# Side-chain swaps in a nanobody against a PH domain-containing protein

The target was a PH domain-containing protein from the Terrabacteria group.

Target sequence (possibly a single domain): MKNVTKDERENWIINIENTASTISSQLGSAVVDGVFQRYGAHSVENLNPSDLPDVFSELYAIEADLR

Starting nanobody, numbered sequentially like the target: QVQLQESGGGLVQAGGSLRLSCAASGSISSFINMGWYRQAPGKEREFVAGIDVFGNTDYADSVKGRFTISRDNAKNTVYLQMNSLKPEDTAVYYCAVAKIYHGPDEYGNLSLMDYWGQGTQVTVSS

In silico complex, binder last:
Amino acid sequence: MKNVTKDERENWIINIENTASTISSQLGSAVVDGVFQRYGAHSVENLNPSDLPDVFSELYAIEADLR
Amino acid sequence: QVQLQESGGGLVQAGGSLRLSCAASGSISSFINMGWYRQAPGKEREFVAGIDVFGNTDYADSVKGRFTISRDNAKNTVYLQMNSLKPEDTAVYYCAVAKIYHGPDEYGNLSLMDYWGQGTQVTVSS
């Protein structure tokens, strides 16, 4: 189980939100919503802190394919 | 609130090796990009090597094949292994970290790095 401090959580959320915004603008929000839903969440605020690195990793890979 | 301190610099003859370390005062596990930069007297600070949170690395053409960057999140430390050193590698070496991802092409934009170390001198004699 990953330990995530409050500051680390904030940093992951910022990066997730930035990446999600880019994906949503190009592919629509359904793609991002689908990623969150696989982790049991409707928004980034609902994500379990221990899942944040994995969520970012998925979004990062999607965004990288857009470049 | 993260402080970075480089160590491992010194005087070495051409062809030699040095290993630089960058110790962080706090956790580096959530920093997206970490890198080594260098500045020779009278020159601009330039990118040397970078590593992201997933372990992907990038290098300046001038050091590729000779330098290796790595990170150890458990020790909150970033390393630069420098082999086959040349006099033109003489510089103050700085480590830097970024909290926000800006893409692999942005290592050359130093303003995107959030925290900088104080530097360690590397001198390569011929």

All structures and effects described here came from a structure prediction model, not from measurement, and may not reflect real binding.

## S27K+I100N

As far as predicted binding went, S27K+I100N was detrimental relative to the starting nanobody, which remained the template. The swaps added a positive charge to the binder's CDR1 loop and made a hydrophobic CDR3 position polar. Neither design had a reliable placement on the target, so contacts could not explain the loss.

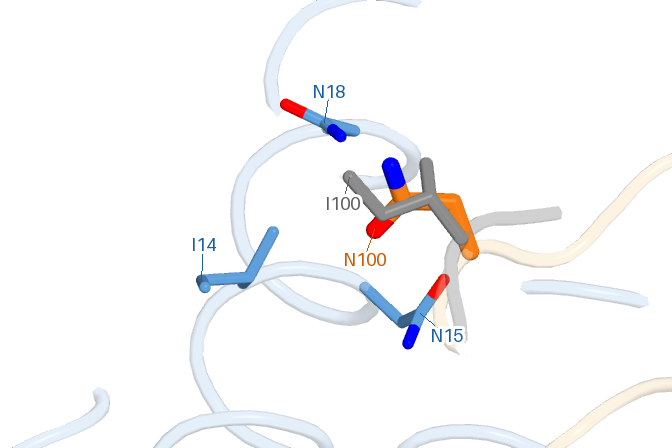
I100N near target Ile14, Asn15 and Asn18, with the old side chain gray, the new one orange and target residues blue. Here and below, any dashes link polar atoms that lie close in one sampled model; a bond that most other predictions lack is treated as absent in the text.

## S30P

The S30P variant was predicted to engage the target about as strongly as the template did. Proline stiffens a backbone and removes its amide hydrogen, but this CDR1 swap left the binding position unresolved and was not kept.

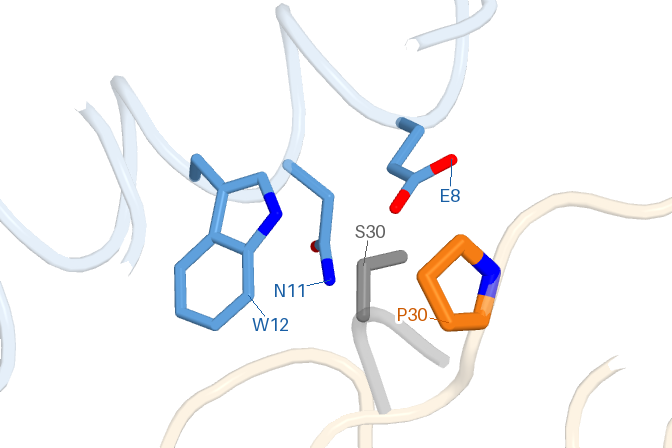
S30P with target Glu8, Asn11 and Trp12.

## I32L+Y101K

With I32L+Y101K, the complex was expected to form less readily. One swap reshaped a hydrophobic CDR1 side chain, and the other replaced a CDR3 aromatic ring with a flexible, charged chain. The docking stayed uncertain, this variant alone could not separate their effects, and the pair was dropped.

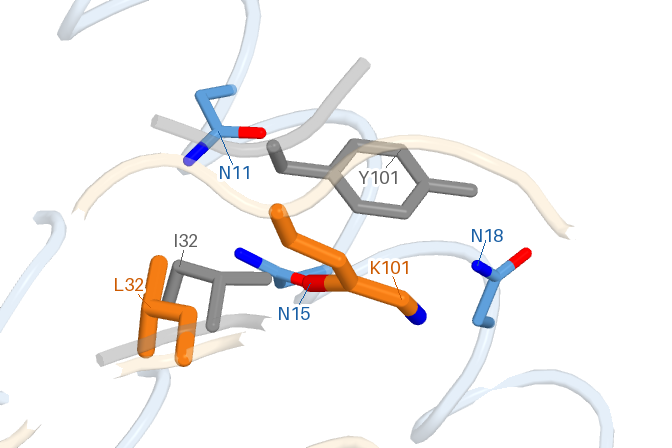
I32L+Y101K with target Asn11, Asn15 and Asn18, the old binder laid onto the new pose.

## S29G

For S29G, the computed change in binding was negligible. Glycine removed a hydroxyl from CDR1 and allowed more backbone freedom, but no dependable interface emerged. The template kept Ser29.

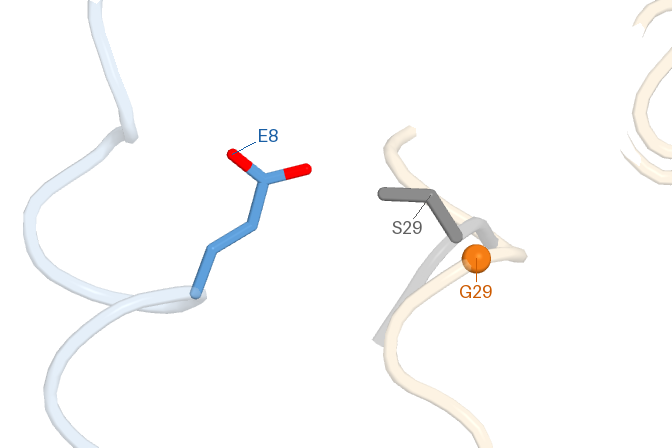
S29G with target Glu8.

## I100V

I100V brought essentially no predicted change from the template. Valine preserved the branched, hydrophobic character of this CDR3 position with one carbon fewer. The binder's placement remained in doubt, and Ile100 stayed.

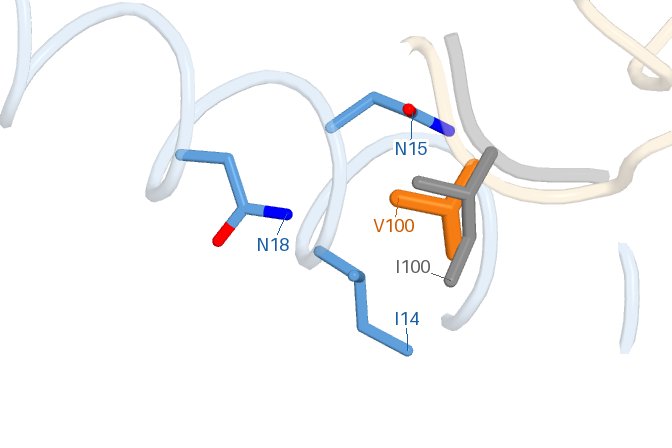
I100V with target Ile14, Asn15 and Asn18.

## I100G+Y101V

For modelled binding, I100G+Y101V was detrimental and was discarded. It stripped bulk from neighbouring CDR3 positions. Losing hydrophobic surface may have mattered, but there were no trustworthy contacts to support that inference or to implicate either swap alone.

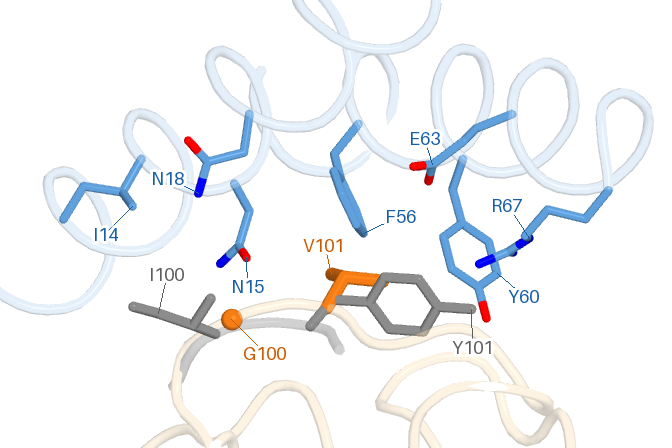
I100G+Y101V with target Ile14, Asn15, Asn18, Phe56, Tyr60, Glu63 and Arg67.

## S30T

The S30T variant was expected to hold the target about as well as the template did. Threonine retained the CDR1 hydroxyl and added a methyl group. Like proline at this position, it settled no binding mode and was not adopted.

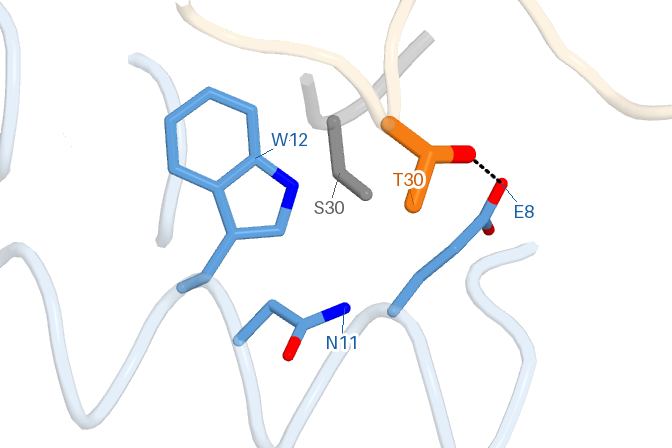
S30T with target Glu8, Asn11 and Trp12.

## K99H

With K99H, the complex was predicted to form about as readily as before. A long, positive CDR3 side chain became a shorter, mostly neutral ring, yet the model still could not place the binder with confidence. Lys99 was retained.

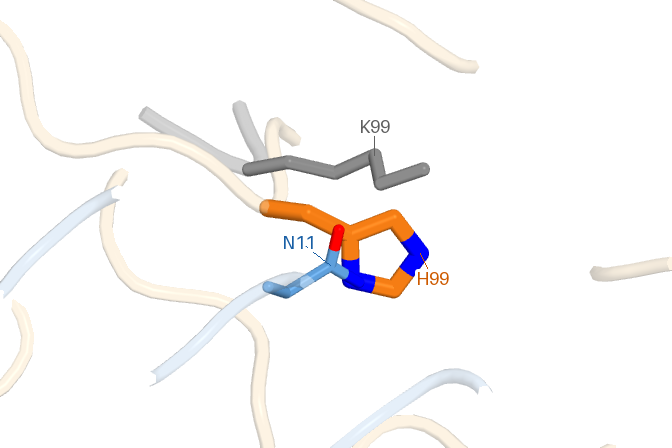
K99H with target Asn11.

## S29K

The computed effect of S29K on binding was close to none. Neither removing this CDR1 side chain earlier nor making it long and positive now produced a well-defined complex, so the template was unchanged.

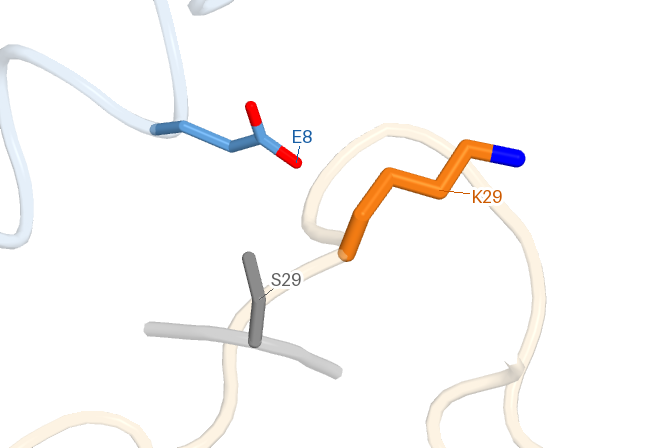
S29K with target Glu8, the old binder laid onto the new pose.

## N56V+Y101Q

N56V+Y101Q came out level with the template in predicted binding. It traded an amide for a hydrophobic group in CDR2 and an aromatic ring for an amide in CDR3. Without a credible docking, it was unclear whether both swaps were harmless or offset each other. Neither was kept.

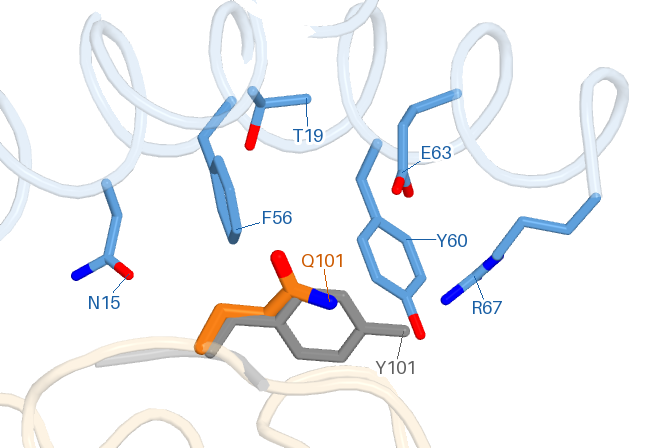
Y101Q with target Asn15, Thr19, Phe56, Tyr60, Glu63 and Arg67.

## I32L

For predicted binding, I32L alone was highly beneficial, and it became the new template. The binder now took up a well-defined position, with Leu32 in CDR1 resting against the target's helical residues Trp12 and Asn15. Leucine has the same atoms as isoleucine but branches farther from the backbone, which plausibly let it fit better against the flat tryptophan ring.

The same swap had fared poorly alongside Y101K. That comparison pointed to lysine at binder position 101 as the liability in the earlier pair.

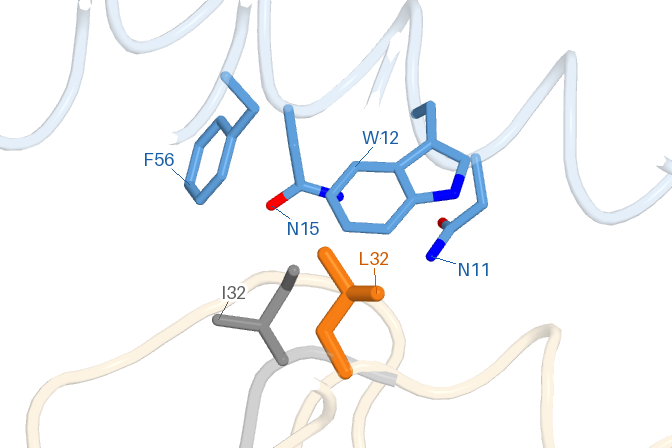
I32L with target Asn11, Trp12, Asn15 and Phe56.

## V53F

The V53F variant was predicted to engage the target about as strongly as the Leu32 template did. In CDR2, both valine and phenylalanine lay against target Trp12, so the larger ring found no new partner.

Elsewhere, binder Ser27 gained hydrogen bonds to target Thr5 and Asp7. However, binder Ser29 lost contact with target Glu8, the Ser30 backbone lost its hydrogen bond to target Asn11, and binder Phe54 left Trp12. Gains and losses apparently balanced, and Val53 stayed.

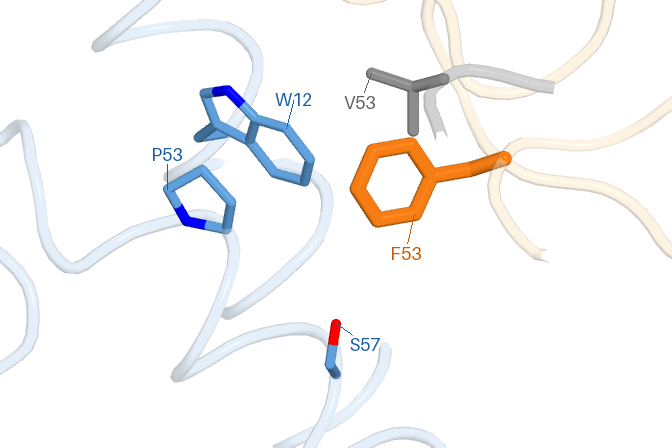
V53F with target Trp12, Pro53 and Ser57.

## G103W

With G103W, the complex was expected to form more readily, and the swap joined the template. Gly103 in CDR3 had only grazed target Tyr60. Tryptophan spread across the target's helical Tyr60, Glu63 and Ala64, reached Arg67 in the adjoining loop, and hydrogen-bonded to Glu63. Its broad ring and NH donor probably suited this patch, which combines nonpolar surface with an acidic group.

The pose also shifted. Binder Phe54 met target Tyr60, binder Asn56 hydrogen-bonded to the same tyrosine, and binder Ile100 touched target Asn11. In exchange, the contacts of binder Ser29, Ser30 and Leu32 with target Glu8, Asn11 and Asn15, respectively, were lost. The benefit may therefore have extended beyond the tryptophan itself.

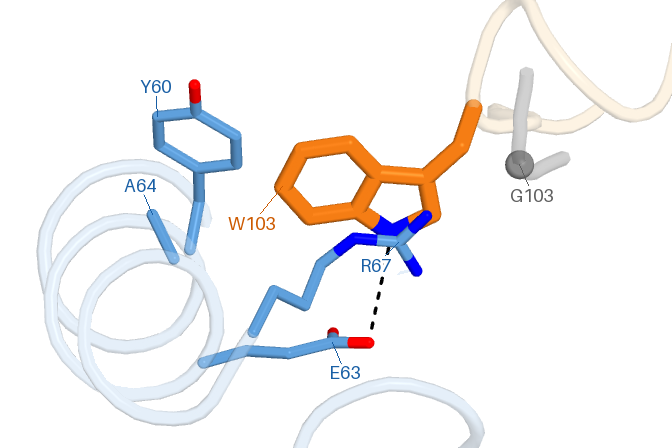
G103W with target Tyr60, Glu63, Ala64 and Arg67, the old binder laid onto the new pose.

## W103H

W103H caused a large decrease in computed binding and was rejected. Histidine only brushed target Arg67, giving up tryptophan's broad contact and its hydrogen bond to target Glu63. The salt bridge from binder Asp105 to Arg67 also disappeared. Histidine is aromatic and can donate a hydrogen bond, but its small ring seemed unable to span this patch.

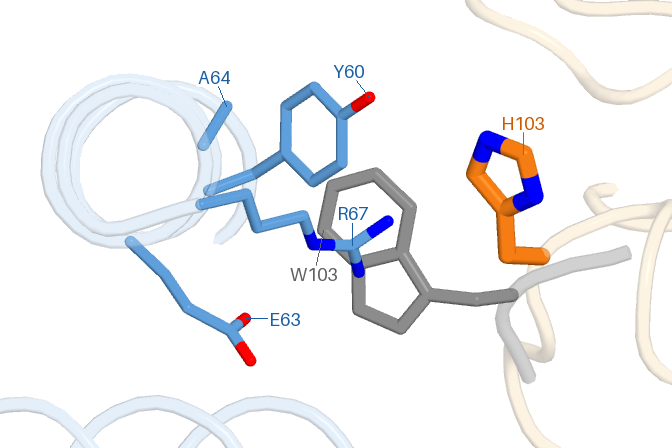
W103H with target Tyr60, Glu63, Ala64 and Arg67.

## W103R

W103R was a large predicted regression from the template, so Trp103 stayed. Arginine lost the ring's contacts and put a positive charge close to the target's own Arg67. The binder's Lys99 backbone gained a hydrogen bond to target Asn15, but binder Asn56, Ile100 and Asp105 lost their links to target Tyr60, Asn11 and Arg67, respectively.

Charge repulsion probably contributed. Since histidine also fared badly, though, the likelier shared cause was the missing broad ring.

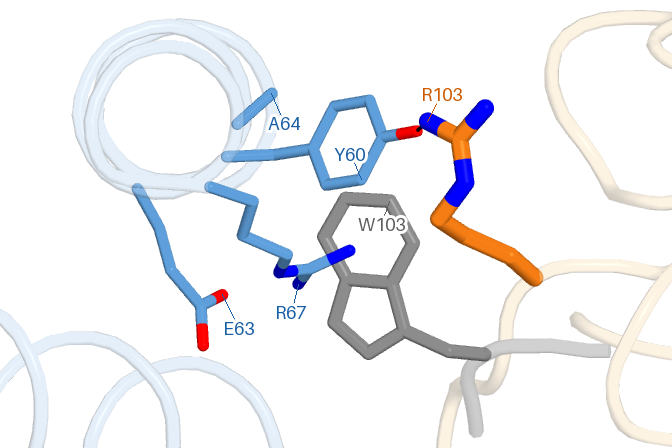
W103R with target Tyr60, Glu63, Ala64 and Arg67.

## G55R+Y101F

As far as modelled binding went, G55R+Y101F was beneficial, and both swaps were carried forward. Position 55 in CDR2 made no lasting target contact as either glycine or arginine. In CDR3, Phe101 preserved tyrosine's backbone hydrogen bond to target Asn15 and its contact with target Phe56 and Tyr60, and now also leaned against Asn15. Binder Asp52 came to touch and hydrogen-bond with Tyr60, replacing the bond from binder Asn56.

Removing the hydroxyl may have let the ring sit more snugly among its aromatic neighbours. Neither swap was tested alone, however, and an indirect effect of Arg55 on its loop remained possible.

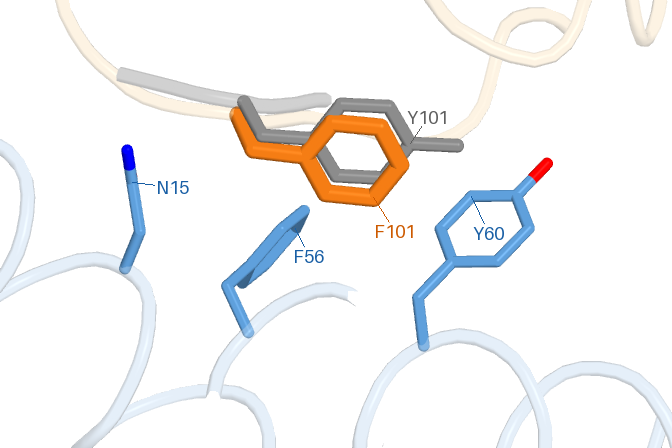
Y101F with target Asn15, Phe56 and Tyr60.

## The resulting design

The best design overall carried I32L+G55R+Y101F+G103W. It had a confidently modelled interface and far better predicted binding than the starting nanobody.

Final sequence: QVQLQESGGGLVQAGGSLRLSCAASGSISSFLNMGWYRQAPGKEREFVAGIDVFRNTDYADSVKGRFTISRDNAKNTVYLQMNSLKPEDTAVYYCAVAKIFHWPDEYGNLSLMDYWGQGTQVTVSS

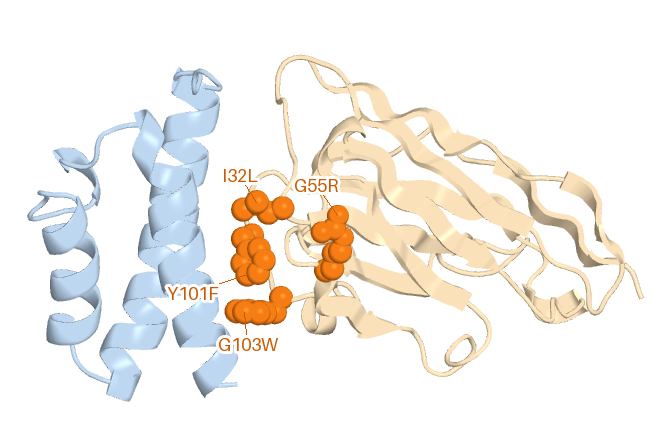
The whole final complex, with the target pale blue, the binder pale orange and side chains that differ from the start as orange spheres.

## What this target wants from a binder

The predictions favored hydrophobic and aromatic side chains laid across a mostly helical surface. The clearest preferences were leucine at binder position 32, against target Trp12 and Asn15, and tryptophan at 103, covering target Tyr60, Glu63, Ala64 and Arg67. Binder Phe101 lay against target Asn15, Phe56 and Tyr60, although its advantage over tyrosine was not isolated. Binder Phe54 met target Phe56, Ser57 and Tyr60, and binder Ile100 met target Ile14.

Polar contacts completed the modelled interface. Binder Ser29 hydrogen-bonded to target Glu8, binder Asp52 to target Tyr60, and the Phe101 backbone to target Asn15, while binder Asp105 formed a salt bridge with target Arg67. The neutral swaps at binder positions 29, 30, 99 and 100 all preceded a defined interface, so they said little about what the final one would tolerate.

The predictions argued against isoleucine at binder position 32, lysine at 101, and glycine, histidine or arginine at 103. Extra bulk at 53 brought no net gain. They favored a large aromatic ring and a nearby acidic side chain facing target Arg67, rather than another positive charge.